User: The target is a Nitrosopumilus output domain-containing protein from Nitrosarchaeum.

Target sequence: MRDFESGQSQKKYQDTISQTIETSLIDLYGINGYKSIIQAMMKECDKSEKEITGNYELFSSMIQRIFGKIGDSKILEPIKMEINKIQDINMISQT

Starting nanobody, numbered sequentially: DVQLQESGGGSVQAGGSLTLSCTASGLGLDFFNMGWYRQAPGKERELIATIYLNVLTEYKDSVQGRFIITRDNTGDNTKSTVTLQMNRLKPEDTAVYYCNTRYWSEGRSTWGQGTRVTVSS

Structure prediction before any mutation:
Amino acid sequence: MRDFESGQSQKKYQDTISQTIETSLIDLYGINGYKSIIQAMMKECDKSEKEITGNYELFSSMIQRIFGKIGDSKILEPIKMEINKIQDINMISQT
Amino acid sequence: DVQLQESGGGSVQAGGSLTLSCTASGLGLDFFNMGWYRQAPGKERELIATIYLNVLTEYKDSVQGRFIITRDNTGDNTKSTVTLQMNRLKPEDTAVYYCNTRYWSEGRSTWGQGTRVTVSS
Repeated sequence: MRDFESGQSQKKYQDTISQTIETSLIDLYGINGYKSIIQAMMKECDKSEKEITGNYELFSSMIQRIFGKIGDSKILEPIKMEINKIQDINMISQT
Repeated sequence: DVQLQESGGGSVQAGGSLTLSCTASGLGLDFFNMGWYRQAPGKERELIATIYLNVLTEYKDSVQGRFIITRDNTGDNTKSTVTLQMNRLKPEDTAVYYCNTRYWSEGRSTWGQGTRVTVSS
């Protein structure tokens, strides 16, 4: 795979993860809940919304930091299946 | 240097309701997580309700279904108002009630003076 095409695949992956997180959190907690979570994360990180939501490892670590254990059961677990599907697709496309 | 002020306490008969309010303010602080605590005579202070941002709530079993924590999320993060609606009150709920704010559960804030709730049989 060419480096240019690998870059496109990684950007598509990051955009898909970001859209999935946004949609899922809005479905769970409304637009105001989503905004509150992301604003808290942006204040803690020197990063944009897309940089946070496009990086699932960073996003999940920030959820655990802000919410602790309840973040696992109430936020991360409900979105885990959709995230796993996207991660599995991305891993296959790199083989 | 967070300033906390609790209000709304009083005396009520068992089965009654009260609404407590907590105003938190401080320069340069965001109040991400807020909690209500209570301390009955001769007991240690206990956490009874938490609100995480404006997103999630968590309750101690003894108040689950009877108490409701809510907060004002209207964009001024230098001031925060959190309420505790207390329904179906029991004599066992008699305590001084405190609010506290936490930055990520690891932050520190000073305790307010509390507001006294007395529930008579």

All structures and binding effects here are computed predictions that only experiments could confirm.

What do the binder edits F32L, L53R and E58F do?

Model: The variant ranks far lower than the start, with no reliable docking. Binder L53 originally sits against target I37, A40, I66 and F67, a greasy patch that probably resists arginine's charge. E58's contact with target I70 is also at stake, while binder F32 has no steady contact to lose.

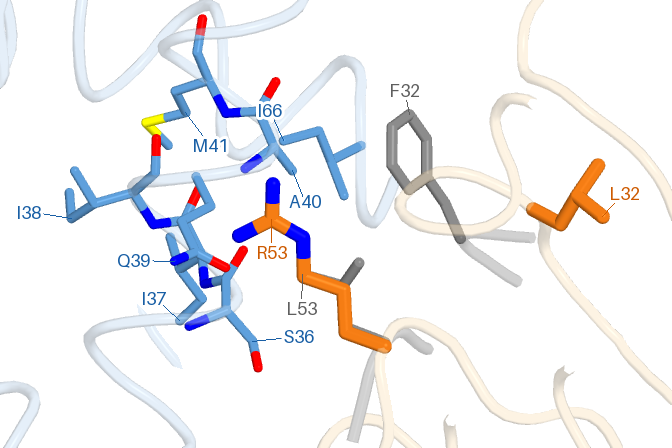
L53R and F32L overlaid on the earlier pose (old side chains gray, new orange), with target residues including I37, A40 and I66 in blue. Each close-up shows one of several predicted models, with close polar atoms joined by dashes; the text counts only contacts that most of the models share.

User: What about D30P, N54D and L56I?

Model: Predicted affinity is higher, making this the running best. Binder I56 keeps leucine's contacts with target Y29, F67, K74 and I75 and adds I70, so its branching may fit better. D54 preserves the hydrogen bond to target S36, while P30 gives up a salt bridge to target K43.

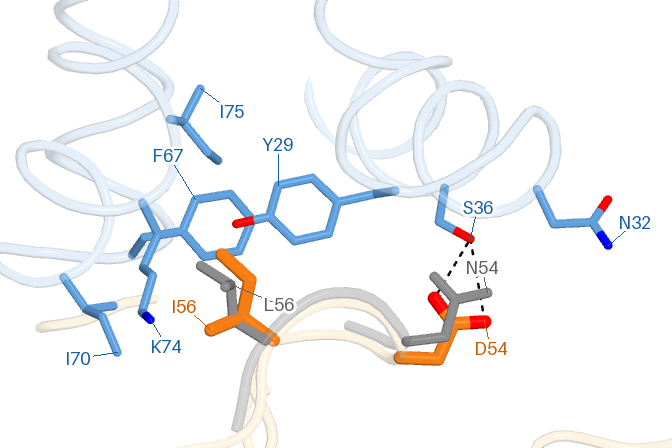
L56I and N54D with target Y29, S36, F67, I70, K74 and I75.

User: And adding G28D, L29V and N33H?

Model: The modelled interface improves, and all three carry forward. D28 forms a salt bridge with target K43, and H33 packs against target I66 while retaining the hydrogen bond to its backbone. Position 29 stays uninvolved. The gains apparently outweigh losing L53's contacts with target A40 and I66 and Y103's hydrogen bond to target E44.

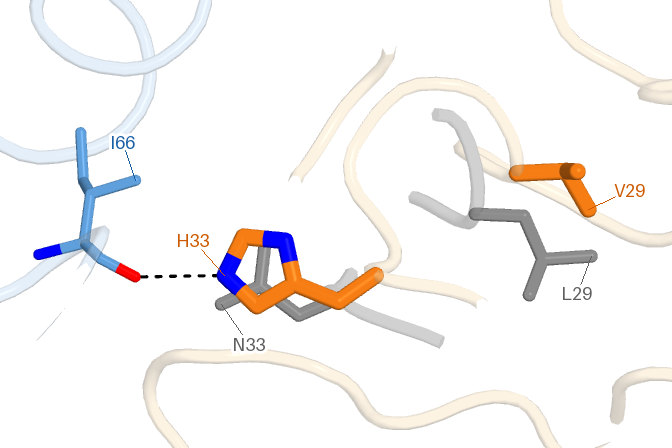
N33H and L29V with target I66.

User: How do D28Y and H33L fare?

Model: The predicted effect is strongly negative. Y28 lies against target K43 but cannot pair with its charge, and L33, lacking a polar side chain, loses both the hydrogen bond and the packing at target I66. Either loss could matter.

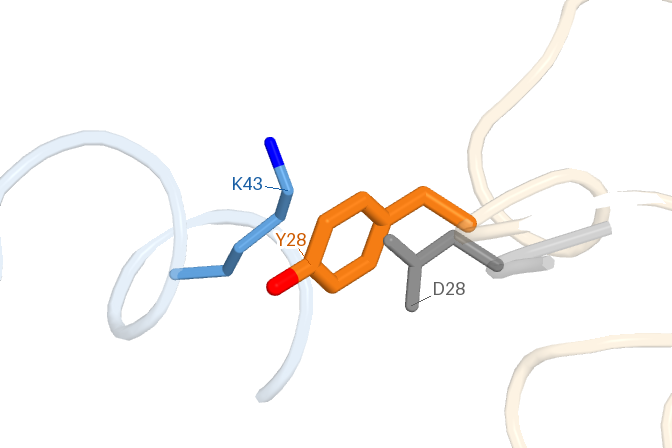
D28Y with target K43.

User: What happens with T57A and E106T?

Model: The pair is predicted to be beneficial and joins the running best. Binder T57 only grazes target I70, and A57, E106 and T106 make no steady contact. L53 regains target A40, but the contacts offer little further explanation.

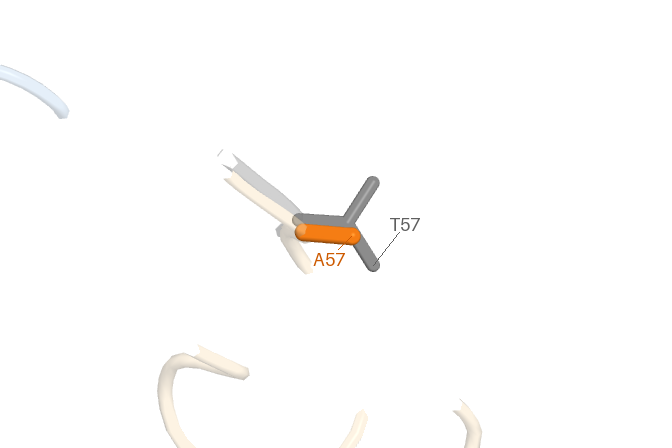
T57A, with no target residue near enough to draw.

User: What about F31D, H33I and W104Y?

Model: Predicted affinity is much lower. D31 trades phenylalanine's packing against target Q39, A40 and K43 for a K43 salt bridge. I33 loses the backbone hydrogen bond, and Y104 keeps only target I66, giving up A40, R65 and the hydrogen bond to E44. The new charge pair seems poor compensation.

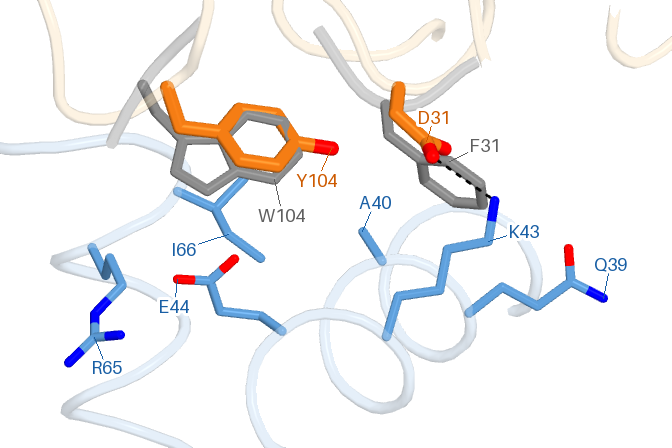
W104Y and F31D with target Q39, A40, K43, E44, R65 and I66.

User: And F31Y, H33Y and W104V?

Model: The modelled interface deteriorates sharply. The binder shifts, with Y31 now against target E44 and I66 and Y33 out of steady contact. Small V104 merely brushes target R65 through G68, probably unable to replace tryptophan's broad ring and hydrogen bond donor.

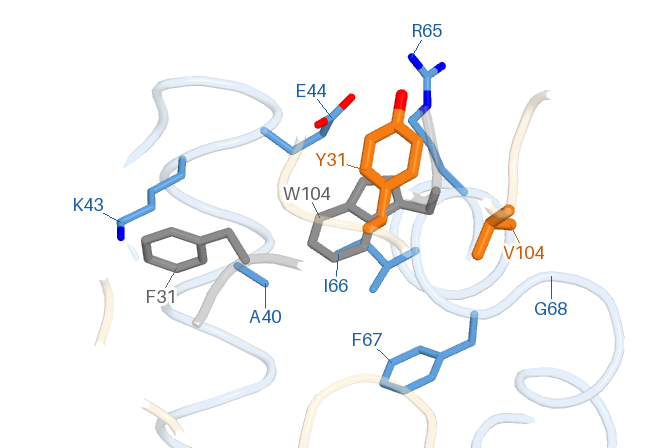
W104V and F31Y with target A40, K43, E44 and R65 through G68.

User: What do Y52W and L53M do?

Model: They rank far lower than the running best, leaving the binding pose uncertain. Binder Y52 covers target F67 and I70, and L53 meets target I37, A40 and F67. Both replacements are hydrophobic, which suggests that shape matters here too.

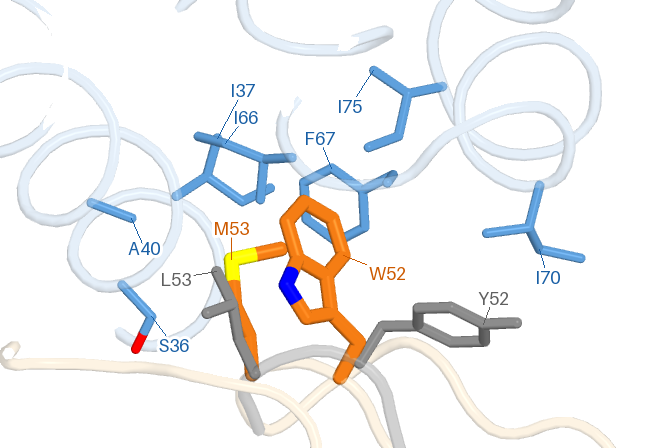
L53M and Y52W overlaid on the earlier pose, with target I37, A40, F67 and I70.

User: How about I56L and R108V?

Model: The predicted effect is negative. Returning to leucine removes position 56's contact with target I70, while neither R108 nor V108 engages the target steadily. This supports a preference for isoleucine, although the edit is not isolated.

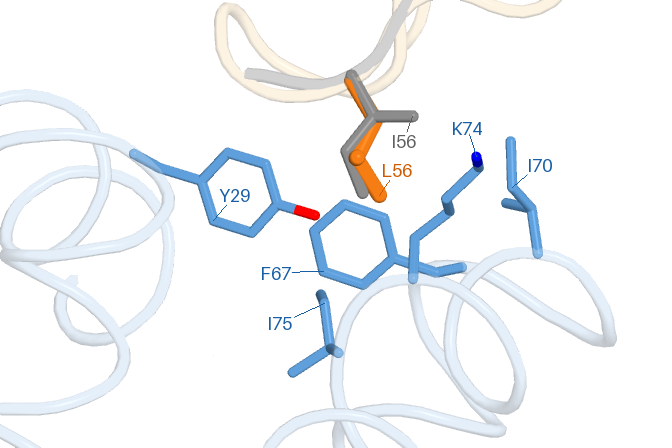
I56L with target Y29, F67, I70, K74 and I75.

User: And L53Y, I56V and E58L?

Model: Together they are predicted to be highly deleterious, and no dependable pose emerges. Tyrosine may crowd L53's site, valine shortens the side chain reaching target Y29 and I75, and L58 removes a charge beside target I70.

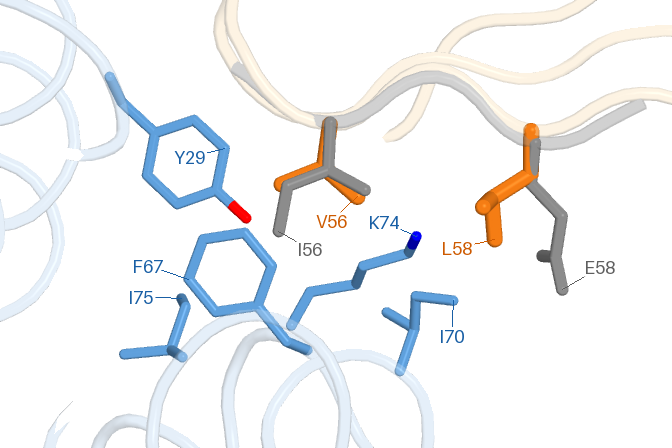
I56V and E58L overlaid on the earlier pose, with target Y29, F67, I70, K74 and I75.

User: What follows from Y52I and L53V?

Model: Predicted affinity is far lower, with placement too uncertain to read new contacts. Both side chains become smaller and branch nearer the backbone, so they may fall short of the surface around target F67 that Y52 and L53 share.

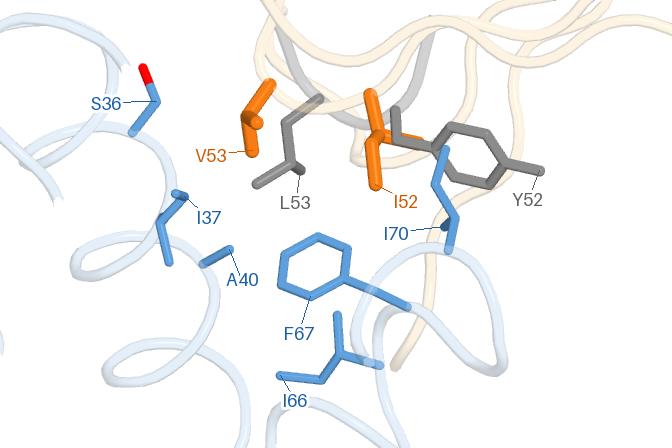
L53V and Y52I with target I37, A40, F67 and I70.

User: What about Y52V, L53I and E58R?

Model: This variant ranks much lower and lacks a trustworthy pose. It removes the aromatic ring over target F67 and I70, reshapes the side chain against target I37, and reverses a binder charge near I70. Their effects cannot be separated.

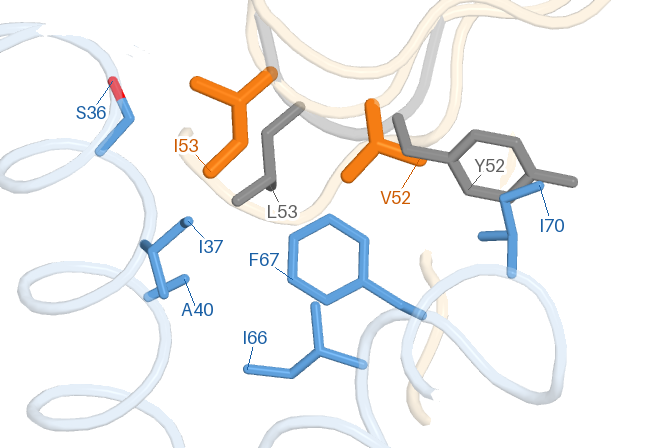
L53I and Y52V overlaid on the earlier pose, with target I37, A40, F67 and I70.

User: How do L53S and D54V compare?

Model: Their predicted effect is strongly negative, and docking is unresolved. Serine puts a small polar group where leucine covers nonpolar target residues, while valine's side chain cannot make D54's hydrogen bond to target S36. Both plausibly mismatch their surroundings.

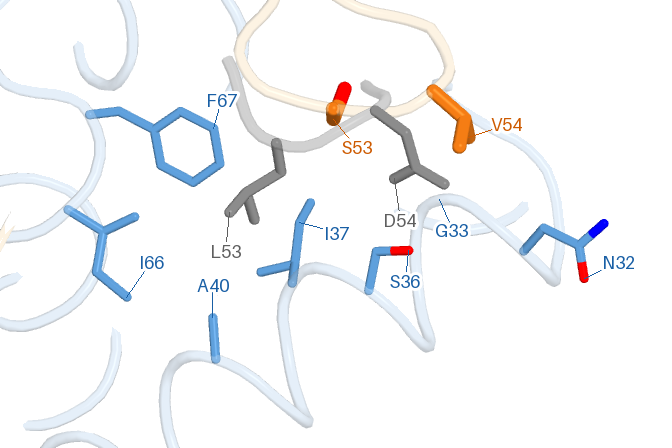
L53S and D54V overlaid on the earlier pose, with target S36, I37, A40 and F67.

User: And F31Y, L53W and W104L?

Model: The modelled interface deteriorates greatly. W53 gains a hydrogen bond to target S36 but loses I37, Y31 moves to target E44 and I66, and V55 leaves target G33. L104 packs only against target F67, so losing tryptophan's contacts may contribute.

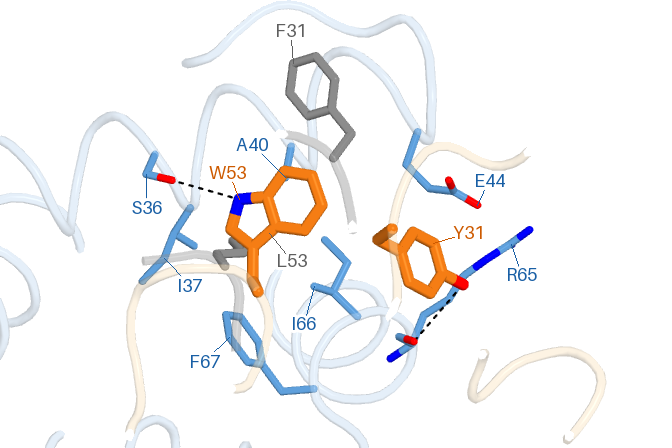
L53W and F31Y with target S36, I37, A40, E44, I66 and F67.

User: What do L53F, D54T and V55R do?

Model: They are predicted to be very deleterious, with no settled pose. Binder V55 nestles against target Y29, G33 and I37, where a long, charged arginine probably fits poorly. F53 adds bulk, and T54 may disturb the bond to target S36.

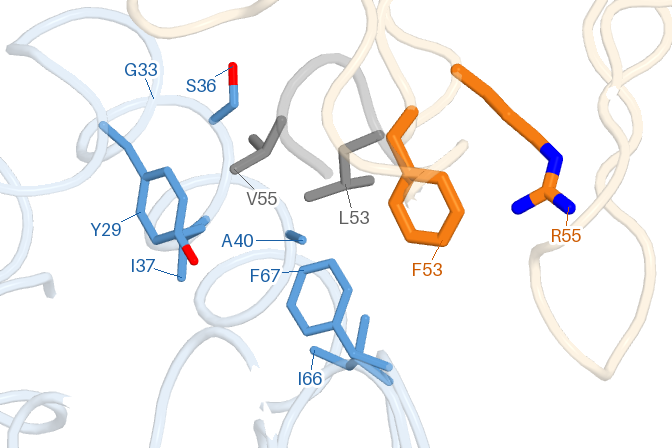
L53F and V55R with target Y29, G33, I37, A40 and F67.

User: How about I56T and E58V?

Model: Predicted affinity is much lower, and the binder cannot be placed reliably. I56 and E58 both meet target I70. Threonine brings less bulk and a hydroxyl to that largely nonpolar site, while V58 may lack glutamate's reach.

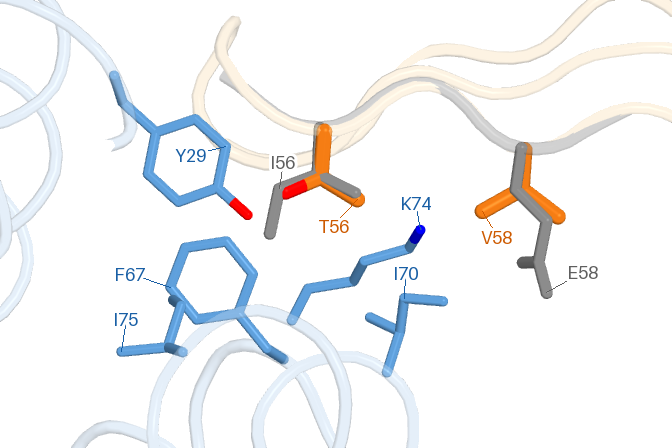
I56T and E58V overlaid on the earlier pose, with target Y29, F67, I70, K74 and I75.

User: And H33Y, Y52R and D54E?

Model: The variant ranks far lower, without a credible pose. R52 substitutes a charge for the ring against target F67 and I70. The larger Y33 and E54 may also misalign the hydrogen bonds to target I66 and S36.

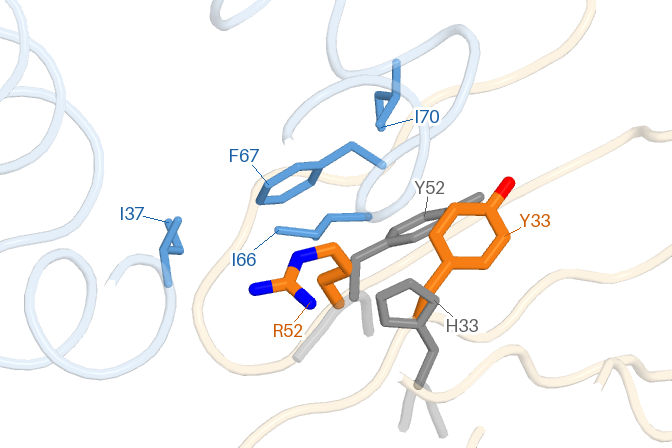
Y52R and H33Y with target I37, I66, F67 and I70.

User: What happens with F31Q, Y52W and I56Y?

Model: The predicted effect is severely negative, and the new contacts are uncertain. Q31 removes the ring against target Q39, A40 and K43, while W52 and Y56 may overcrowd the area around target F67 and I70.

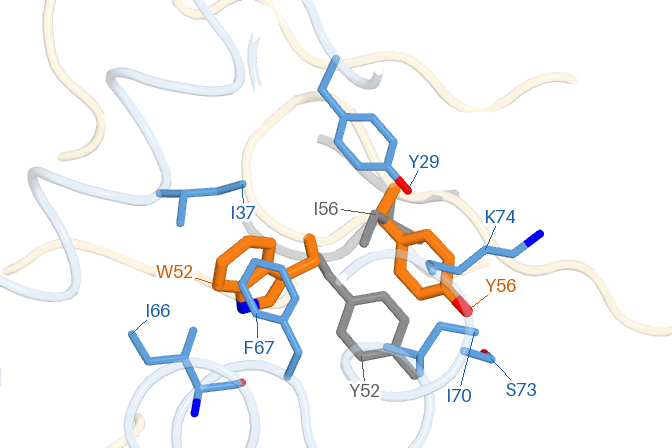
Y52W and I56Y overlaid on the earlier pose, with target Y29, F67, I70 and K74.

User: What about D28S, L53Y and W104Q?

Model: The modelled interface deteriorates markedly. Q104 only skims target Q64 through G68, losing tryptophan's packing and hydrogen bond. Y53 exchanges target I37 for I66, F31 slides from target Q39 and K43 to E44 and I66, and H33 loses its hydrogen bond, though E58 gains target K74. Binder D28 already lacks steady contact in the running best, and S28 adds none.

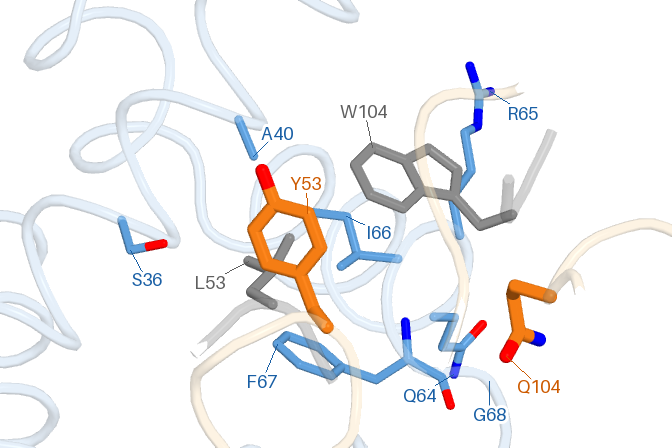
L53Y and W104Q with target S36, A40 and Q64 through G68.

User: Which design is best overall, and what does this target want?

Model: The best carries G28D, L29V, D30P, N33H, N54D, L56I, T57A and E106T. It ranks far higher than the start, with a confidently predicted interface.

Final sequence: DVQLQESGGGSVQAGGSLTLSCTASGLDVPFFHMGWYRQAPGKERELIATIYLDVIAEYKDSVQGRFIITRDNTGDNTKSTVTLQMNRLKPEDTAVYYCNTRYWSTGRSTWGQGTRVTVSS

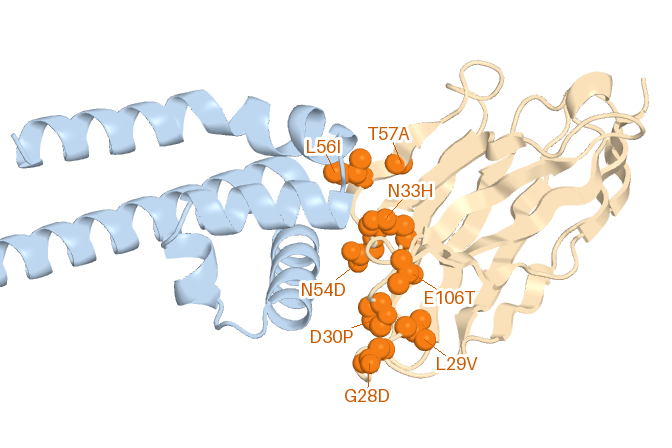
The final complex, target pale blue and binder pale orange, with side chains that differ from the start as orange spheres.

The predictions favor closely fitted hydrophobic side chains in the binder's CDR2 loop: aromatic Y52 and aliphatic L53, V55 and I56, covering target Y29, I37, F67, I70 and I75, with binder E58 alongside. They also favor rings at binder F31 and W104, both meeting target A40. Hydrogen bonds run from H33 to the target's I66 backbone, from a short polar residue at 54 to target S36, and from W104 to target E44.

They disfavor resizing the hydrophobic CDR2 residues or making them more polar, shrinking W104, and replacing H33 with an aliphatic residue or tyrosine. Because every variant combines edits, each positional preference remains an inference.